# A nanobody against an anti-sigma factor antagonist

Our target was the anti-sigma factor antagonist from Amycolatopsis.

Target sequence: MNTPFPAVSVPAELTITTTDHEGARVLTPVGDLDAATAHVFAEALTDAVELGRPVVADLSRVEFLGCAGIRALFTAHDRAVSFTVVCDGARSLRRCLDVTGASAMVAVHPTLSRALAAAVAS

Starting nanobody: QVQLVESGGGLVQAGGSLRLSCAASGISISNYVLAWYRQDPGKQRALVARIVGGFYPKYDDSVKGRFTISRDNAKNTVHLQMNSLKPEDTAVYYCNAARRPEGISYWGQGTQVTVSS

Co-folded model of the target and the binder:
């Protein structure tokens, strides 16, 4: 027997805030970076790297980072003049970046201020 | 203490195949970006292939579809399968393990690949 309410497909949610900070473009995704949402993040990163300025991905508000999200980070790193990531060392997400090998390729900083300082200096 | 040792190079006819291997000691390859570079006489080393995390490979355009980079964590080795070899592939090939943000990089001694017509 069917449920008392109609089944509704709820799209996966990811919100991305884009800000400029001293010559760097900062992208702040909020939500999950998984197979359903990673294309939104990848497109935003592509737009940012096309500007030819440093790009910072602030993962402070990301709840889940899947393989598709990690692939988006690698693509941005390969294309950008400068690409850095913000992730606090105490977060389980940081361990994900370490065990997947992402932190061997992409610089990860614990705070936005440190990532911006590194991005501007390069 | 860290050592990367390449093997599997040699002389091969055009159209043939070779499998390069790189055995690592003193590090766990899972924590590194693994790569193969080539060096032509008088030139700087150039990236041929790299792999991060076991499934994020990148290839130079000239070798796409012909070469495959892979790793074996159990044996702590990285490989380059080289198919449909051309005389232009003749070079010294180097294994590299790196942690790029920290500026850490280890290199093997290189192995010669020679492809004859």
């Amino acid at each position: 027997m069917n449920t008392p309410f109609p089944a509704v497909s709820v799209p996966a949610e990811l919100t991305i805030t884009t800000t400029d900070h001293e010559g760097a473009r900062v992208l702040t995704p909020v939500g999950d970076l998984d197979a359903a949402t990673a294309h939104v993040f990848a497109e935003a990163l592509t737009d940012a790297v096309e500007l030819g300025r440093p790009v910072v991905a602030d993962l402070s508000r990301v709840e889940f980072l899947g393989c598709a999200g990690i692939r988006a980070l690698f693509t941005a790193h390969d294309r950008a003049v400068s690409f850095t990531v913000v992730c606090d060392g105490a977060r389980s997400l940081r361990r994900c970046l370490d065990v997947t090998g992402a932190s061997a390729m992409v610089a990860v900083h614990p705070t936005l201020s440190r990532a911006l300082a590194a991005a501007v200096a390069s | 203490q860290v050592q990367l040792v390449e093997s599997g190079g040699g002389l091969v006819q055009a159209g043939g195949s070779l499998r390069l291997s790189c055995a690592a000691s003193g590090i766990s390859i899972s924590n590194y970006v693994l790569a193969w570079y080539r060096q032509d006489p008088g030139k700087q080393r150039a990236l041929v292939a790299r792999i991060v995390g076991g499934f994020y490979p990148k290839y130079d355009d000239s070798v796409k579809g012909r070469f495959t980079i892979s790793r074996d964590n159990a044996k702590n080795t990285v490989h380059l399968q080289m198919n449909s070899l051309k005389p232009e592939d003749t070079a010294v090939y180097y294994c590299n393990a790196a942690r790029r943000p920290e500026g850490i990089s280890y290199w093997g001694q290189g192995t010669q690949v020679t492809v004859s017509s």

Every structure and outcome here came from prediction, and none from measurement.

## The CDR3 and CDR2 loops

We began with Pro101Arg in the nanobody's CDR3, numbering each chain sequentially. The proline lay against the target's Ala104, Met105, Val106 and Ala107, where a helix ran into a loop. This mutant was a poorer predicted binder than its parent, the starting design, which we kept. It could not be placed reliably on the target; perhaps a long, charged side chain suited that nonpolar patch less than a compact ring.

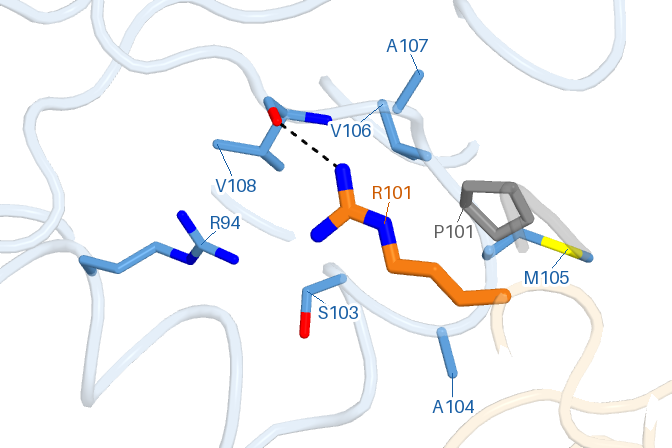
Pro101Arg beside target Arg94 and Ser103 to Val108, with the old side chain gray, the new one orange and target residues blue. Only one of the repeated predictions is pictured each time, with dashes for its possible hydrogen bonds; some don't hold up in repeat predictions, and the text doesn't count them.

Over in CDR2, Gly53Arg replaced a glycine that just grazed the target's Thr100. The result was a poorer predicted binder, so the parent stayed. No dependable model of the complex emerged, though there may have been little room for a side chain here.

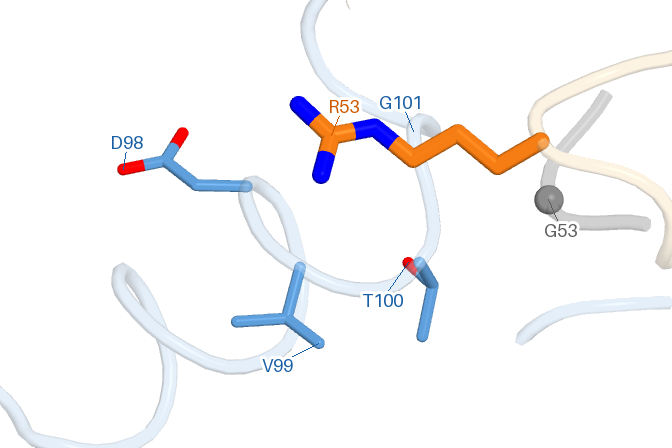
Gly53Arg beside target Asp98, Val99, Thr100 and Gly101.

The next mutant paired Gly54Asp with Lys58Val, both in CDR2. Gly54 had no consistent contact, and Lys58 only brushed the target's Asp78. Together they made a better predicted binder, which became the parent. Neither new residue touched the target consistently, but the nanobody's Tyr56 gained a hydrogen bond to target Thr75 and lost contact with Ile70. The benefit may have been indirect, and we could credit neither mutation alone.

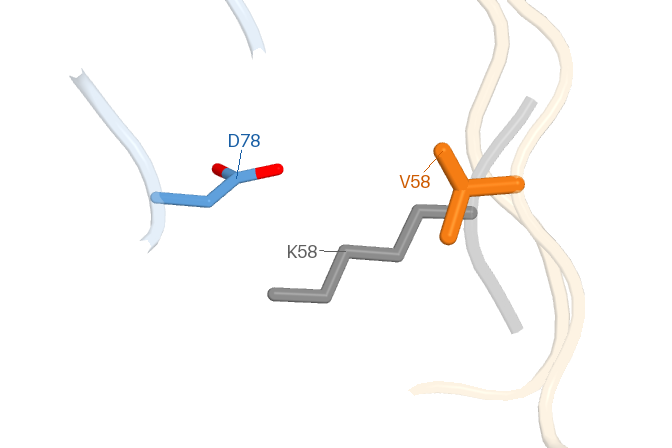
Lys58Val with target Asp78.

## CDR2 and the helix around target Phe74

Phe55Gln changed a ring that rested on the target's Cys67 and Thr100, at a position whose backbone hydrogen-bonded to target Arg71. As a predicted binder, this mutant was about equal to the parent, and we did not carry it forward. Glutamine kept the backbone bond but lost the packing. Meanwhile, the nanobody's Tyr56 traded its bond to Thr75 for contact with Cys67 and Ile70, which may have compensated.

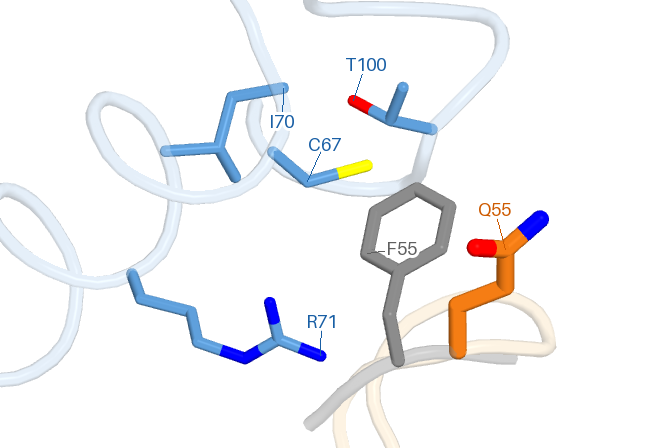
Phe55Gln among target Cys67, Ile70, Arg71 and Thr100.

What about Arg50Gly with Tyr56Gln? Arg50 formed a salt bridge with the target's Asp78 and leaned on Met105, while Tyr56 lay against target Arg71 and Phe74 and hydrogen-bonded to Thr75. We got a far poorer predicted binder and set it aside. Its position on the target was uncertain. Losing a charge pair and an aromatic surface together was probably costly, but we could not separate the two.

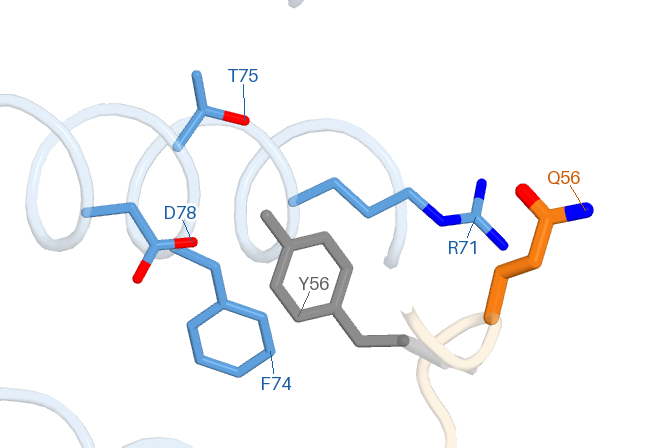
Tyr56Gln, overlaid on the parent's pose, with target Arg71, Phe74, Thr75 and Asp78.

## The surface around target Ala104 and Met105

Val52Ile with Pro101Ser involved both loops. Val52 nestled against the target's Phe74, Gly101 and Met105, and the proline covered Ala104 through Ala107. This pair made a much poorer predicted binder than the parent, with no trustworthy placement. Isoleucine may have crowded its site, serine may have covered too little nonpolar surface, or both.

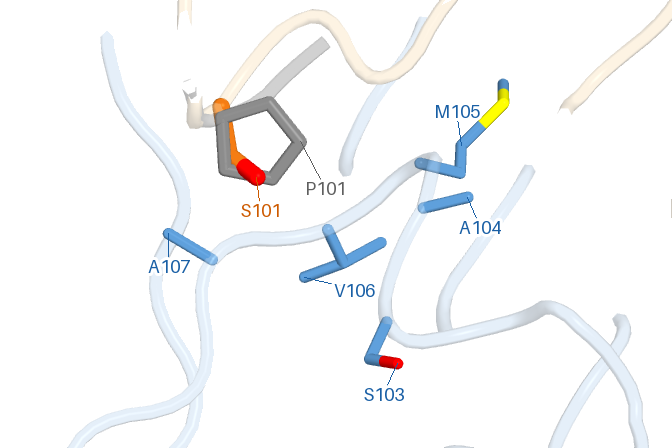
Pro101Ser, overlaid on the parent's pose, with target Ser103 to Ala107.

Then came Arg100Phe with Pro101Met in CDR3. Arg100 touched the target's Met105 and shared a backbone-to-backbone hydrogen bond with Ala104, both part of the proline's patch. The mutant was a far poorer predicted binder, and the parent stood. With no reliable complex to inspect, this result alone could not tell us which mutation was responsible.

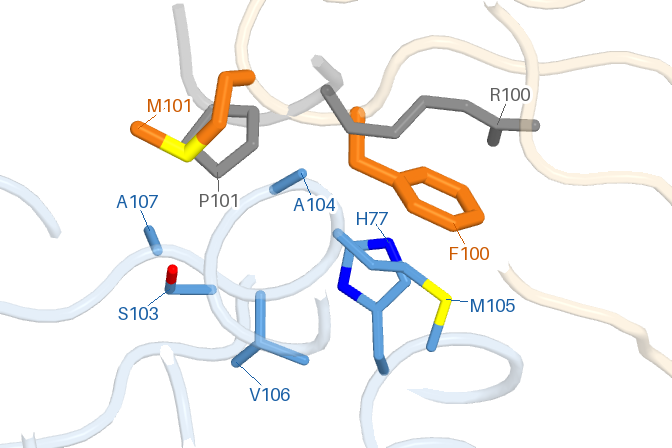
Arg100Phe and Pro101Met with target His77 and Ser103 to Ala107.

Pro101His changed only the proline lying across target Ala104 through Ala107. It gave a much poorer predicted binder, which could not be docked convincingly. Histidine's ring is more polar and does not restrain the backbone as proline's does, and either difference could have mattered.

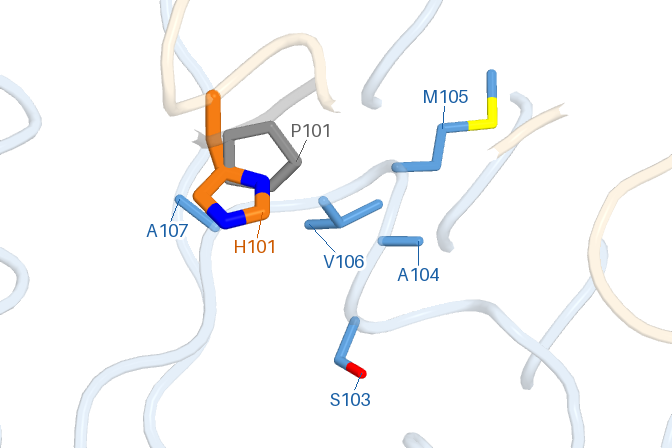
Pro101His beside target Ser103 to Ala107.

Nearby in CDR3, Arg99Tyr replaced an arginine that hydrogen-bonded to the backbone of target Ser103 and rested on Ala104. Compared with the parent, this was a far poorer predicted binder. Its contacts were unresolved; tyrosine's large ring may have held its hydrogen-bond donor in an unsuitable place.

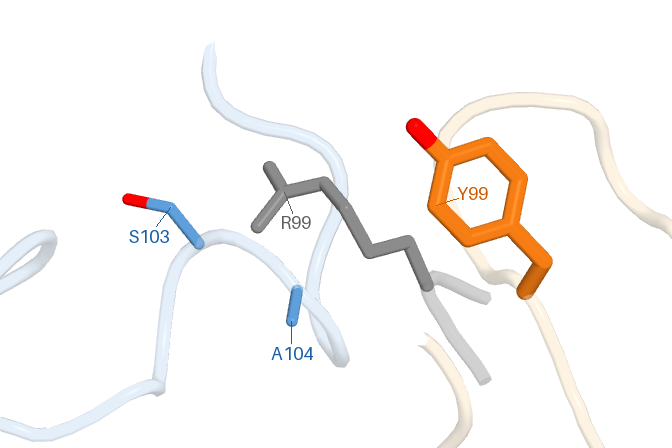
Arg99Tyr with target Ser103 and Ala104.

Arg99His changed that same contact with Ser103 and Ala104, this time alongside Tyr32Leu in CDR1, where the tyrosine skimmed target Ala104. The mutant was neither a clearly better nor a clearly poorer predicted binder, so we kept the parent. His99 preserved both of arginine's interactions, and Leu32 still skimmed Ala104. Elsewhere, the nanobody's Phe55 picked up target Ile70 and Phe74, while its Tyr56 let go of Phe74 and Thr75. Reaching the Ser103 backbone seemed to matter more than having arginine itself.

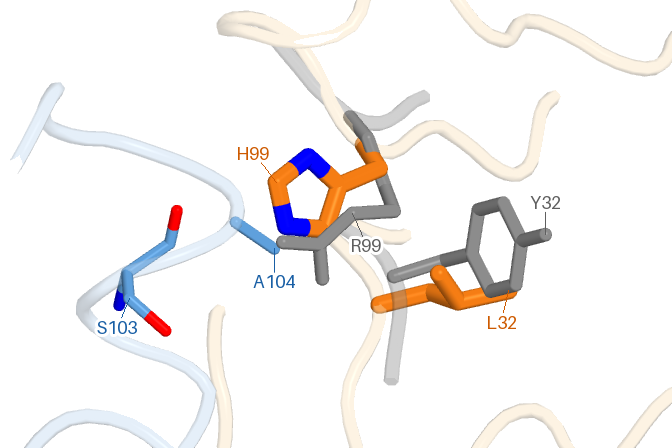
Arg99His and Tyr32Leu with target Ser103 and Ala104.

With Pro101Leu, a different nonpolar residue replaced the proline on target Ala104 through Ala107. A much poorer predicted binder resulted, without a credible binding mode. Hydrophobicity alone was apparently insufficient, which pointed to proline's shape or its hold on the loop.

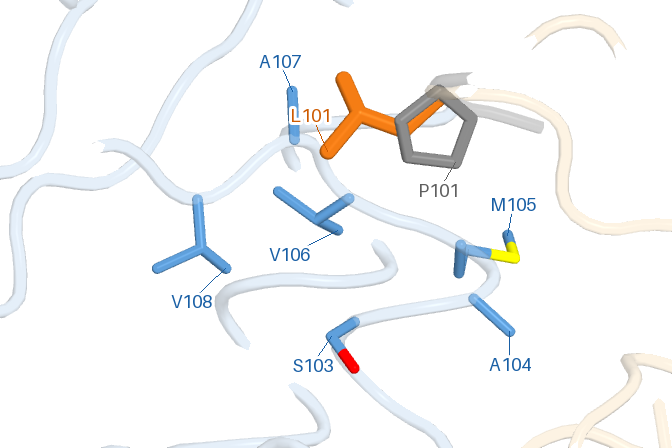
Pro101Leu, overlaid on the parent's pose, with target Ser103 to Val108.

## Packing in CDR2

Val52Gly removed the side chain that sat against the target's Phe74, Gly101 and Met105. That left a far poorer predicted binder than the parent. We had no firm structure, but glycine probably left a gap in the nonpolar packing and may have loosened the backbone.

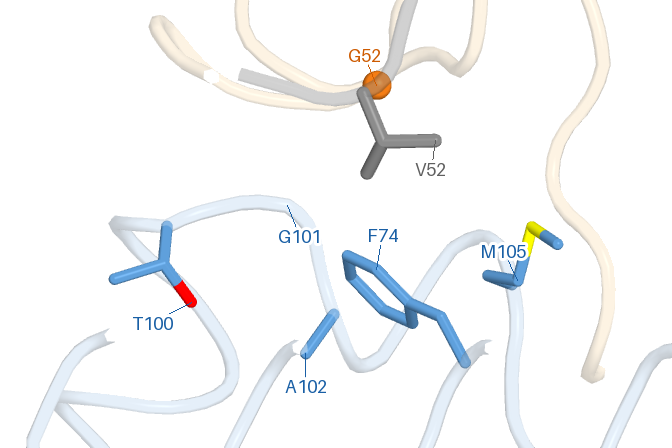
Val52Gly, overlaid on the parent's pose, with target Phe74, Thr100 to Ala102 and Met105.

Phe55Leu returned to the residue that touched target Cys67 and Thr100 and bonded through its backbone to Arg71. This mutant was a much poorer predicted binder and could not be positioned with confidence. Remember that glutamine had been tolerated here, so losing the ring could not be the whole story. The contacts did not explain the difference.

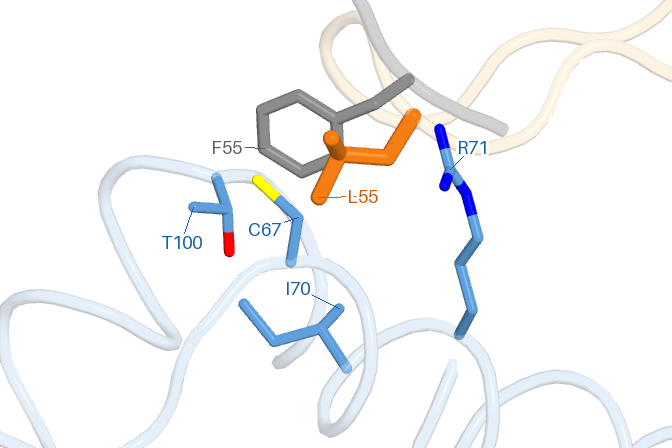
Phe55Leu among target Cys67, Ile70, Arg71 and Thr100.

## CDR3 along target Ser103 to Ala107

Arg99Thr put a short polar residue where arginine had reached the target's Ser103 backbone and Ala104. It proved a far poorer predicted binder, with no settled placement. Threonine may have been too short to make the hydrogen bond that arginine and histidine both managed.

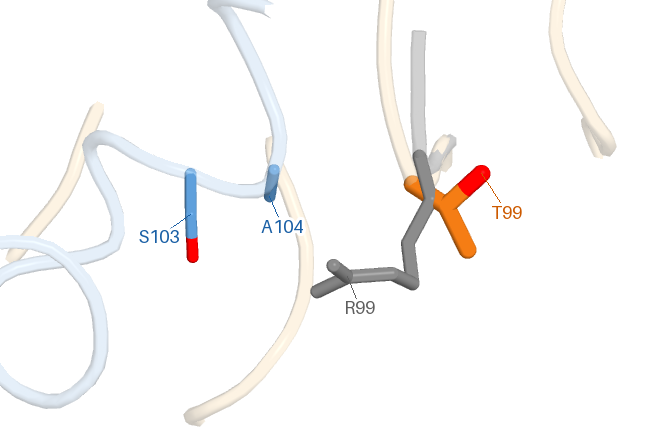
Arg99Thr, overlaid on the parent's pose, with target Ser103 and Ala104.

Pro101Arg then reappeared, now in the parent carrying Asp54 and Val58, whose proline still covered target Ala104 through Ala107. Here it made a far poorer predicted binder, and the parent again stayed. Once more the complex was uncertain, and the CDR2 mutations had apparently done nothing to make the proline dispensable.

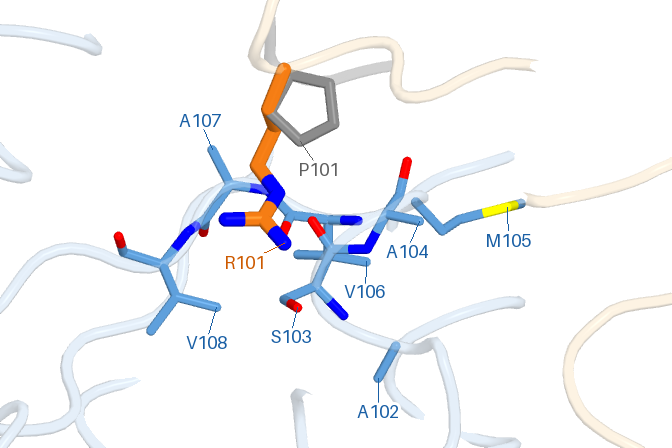
Pro101Arg, overlaid on the parent's pose, with target Ala102 to Val108.

## The helix face from target Cys67 to Asp78

Tyr56Phe took the hydroxyl off the CDR2 tyrosine that lay on target Arg71 and Phe74 and hydrogen-bonded to Thr75. The mutant was a better predicted binder and became our parent. Phe56 lacked the hydrogen bond but spread across Cys67, Ile70, Arg71 and Phe74, while the nanobody's Phe55 gave up Cys67. This largely nonpolar face seemed to reward broader ring packing more than the polar bond.

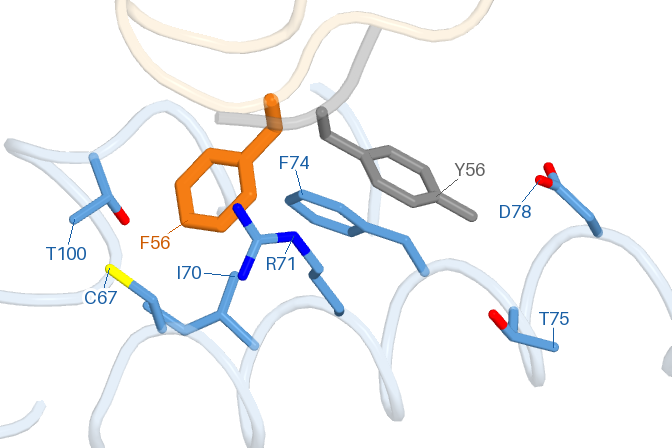
Tyr56Phe with target residues including Cys67, Ile70, Arg71, Phe74 and Thr75.

Next was Arg100Phe by itself. In this parent, the CDR3 arginine formed a salt bridge with target Asp78, besides touching Met105 and making its backbone bond to Ala104. We obtained a better predicted binder and carried it forward. Phe100 lost the salt bridge, kept the other two interactions and added packing against target His77. The ring probably suited that surface, and the nanobody's Arg50 was still there to pair with Asp78. In hindsight, Pro101Met looked the likelier problem in the earlier pair, although the parents differed.

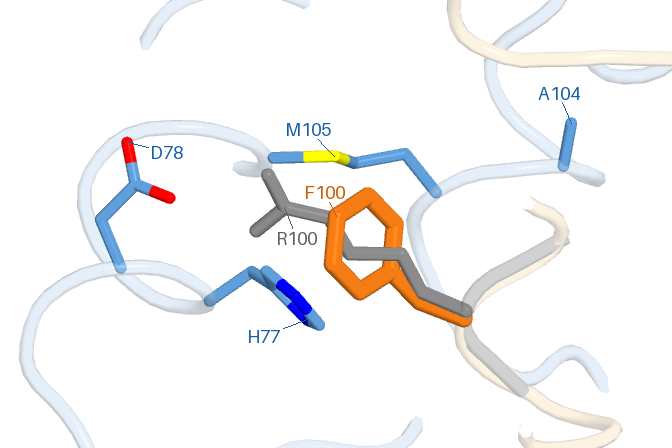
Arg100Phe with target His77, Asp78, Ala104 and Met105.

## CDR1 and its neighboring loops

Asn31Ile in CDR1 came with Gly53Met in CDR2. The asparagine lightly touched target Ala104, and the glycine grazed target Thr100 and Gly101. This was a much poorer predicted binder, so the parent remained. No reliable contacts could be read. Crowding at position 53 would fit the Gly53Arg result too, but Asn31Ile may have contributed.

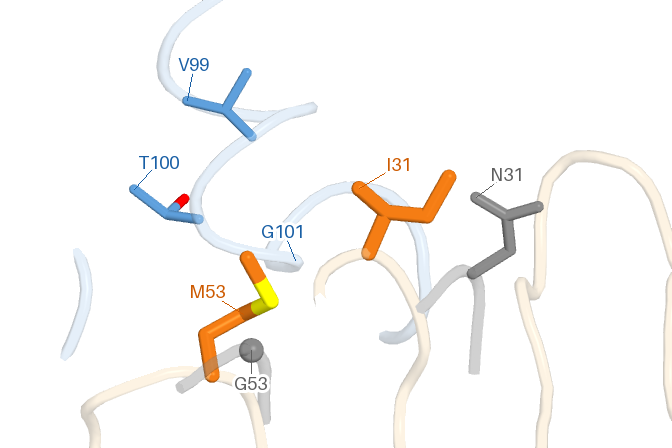
Gly53Met and Asn31Ile with target Val99, Thr100 and Gly101.

Tyr32Trp was paired with Pro101Arg, changing the tyrosine that skimmed target Ala104 and the proline covering Ala104 through Ala107. The combination was a far poorer predicted binder and was dropped. Trp32 made no lasting contact, Arg101 sat close to the target's Arg94, and the nanobody's Arg99 lost its hold on Ser103 and Ala104. Repulsion between the positive charges may have added to the cost of losing proline, though tryptophan's share was unknown.

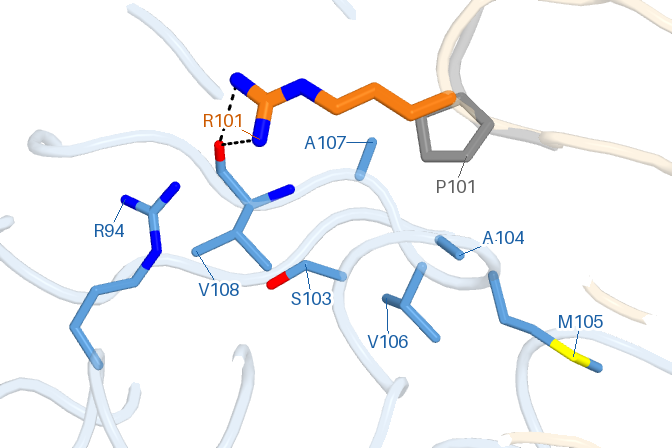
Pro101Arg beside target Arg94 and Ser103 to Val108.

## The whole interface

The best design carried Gly54Asp, Tyr56Phe, Lys58Val and Arg100Phe. It was a far better predicted binder than the starting nanobody, and its interface was modelled with confidence.

Final sequence: QVQLVESGGGLVQAGGSLRLSCAASGISISNYVLAWYRQDPGKQRALVARIVGDFFPVYDDSVKGRFTISRDNAKNTVHLQMNSLKPEDTAVYYCNAARFPEGISYWGQGTQVTVSS

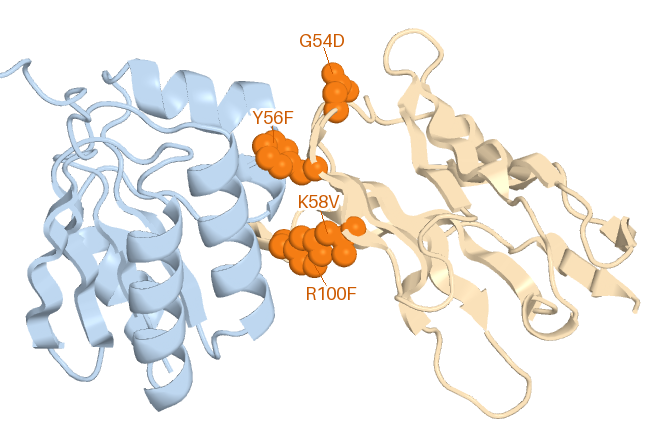
The final complex, with the target pale blue, the nanobody pale orange and side chains that differ from the start as orange spheres.

So what did this target want? The predictions favored nonpolar packing: the nanobody's Phe56 on the helix face from target Cys67 to Phe74, its Phe100 against His77 and Met105, and its compact Val33 and Val52 around Met105. They favored proline at nanobody position 101, across target Ala104 through Ala107, over every replacement tried.

The preferred models also kept a few polar links: a salt bridge from the nanobody's Arg50 to Asp78, a backbone bond from its position 100 to Ala104, and a side chain at its position 99, arginine or possibly histidine, able to reach the Ser103 backbone.

As for what to avoid in the nanobody, the predictions argued against replacing Pro101, including with a positive charge near target Arg94. They also disfavored glycine at 52, leucine at 55, tyrosine or threonine at 99, and probably any long side chain in place of Gly53.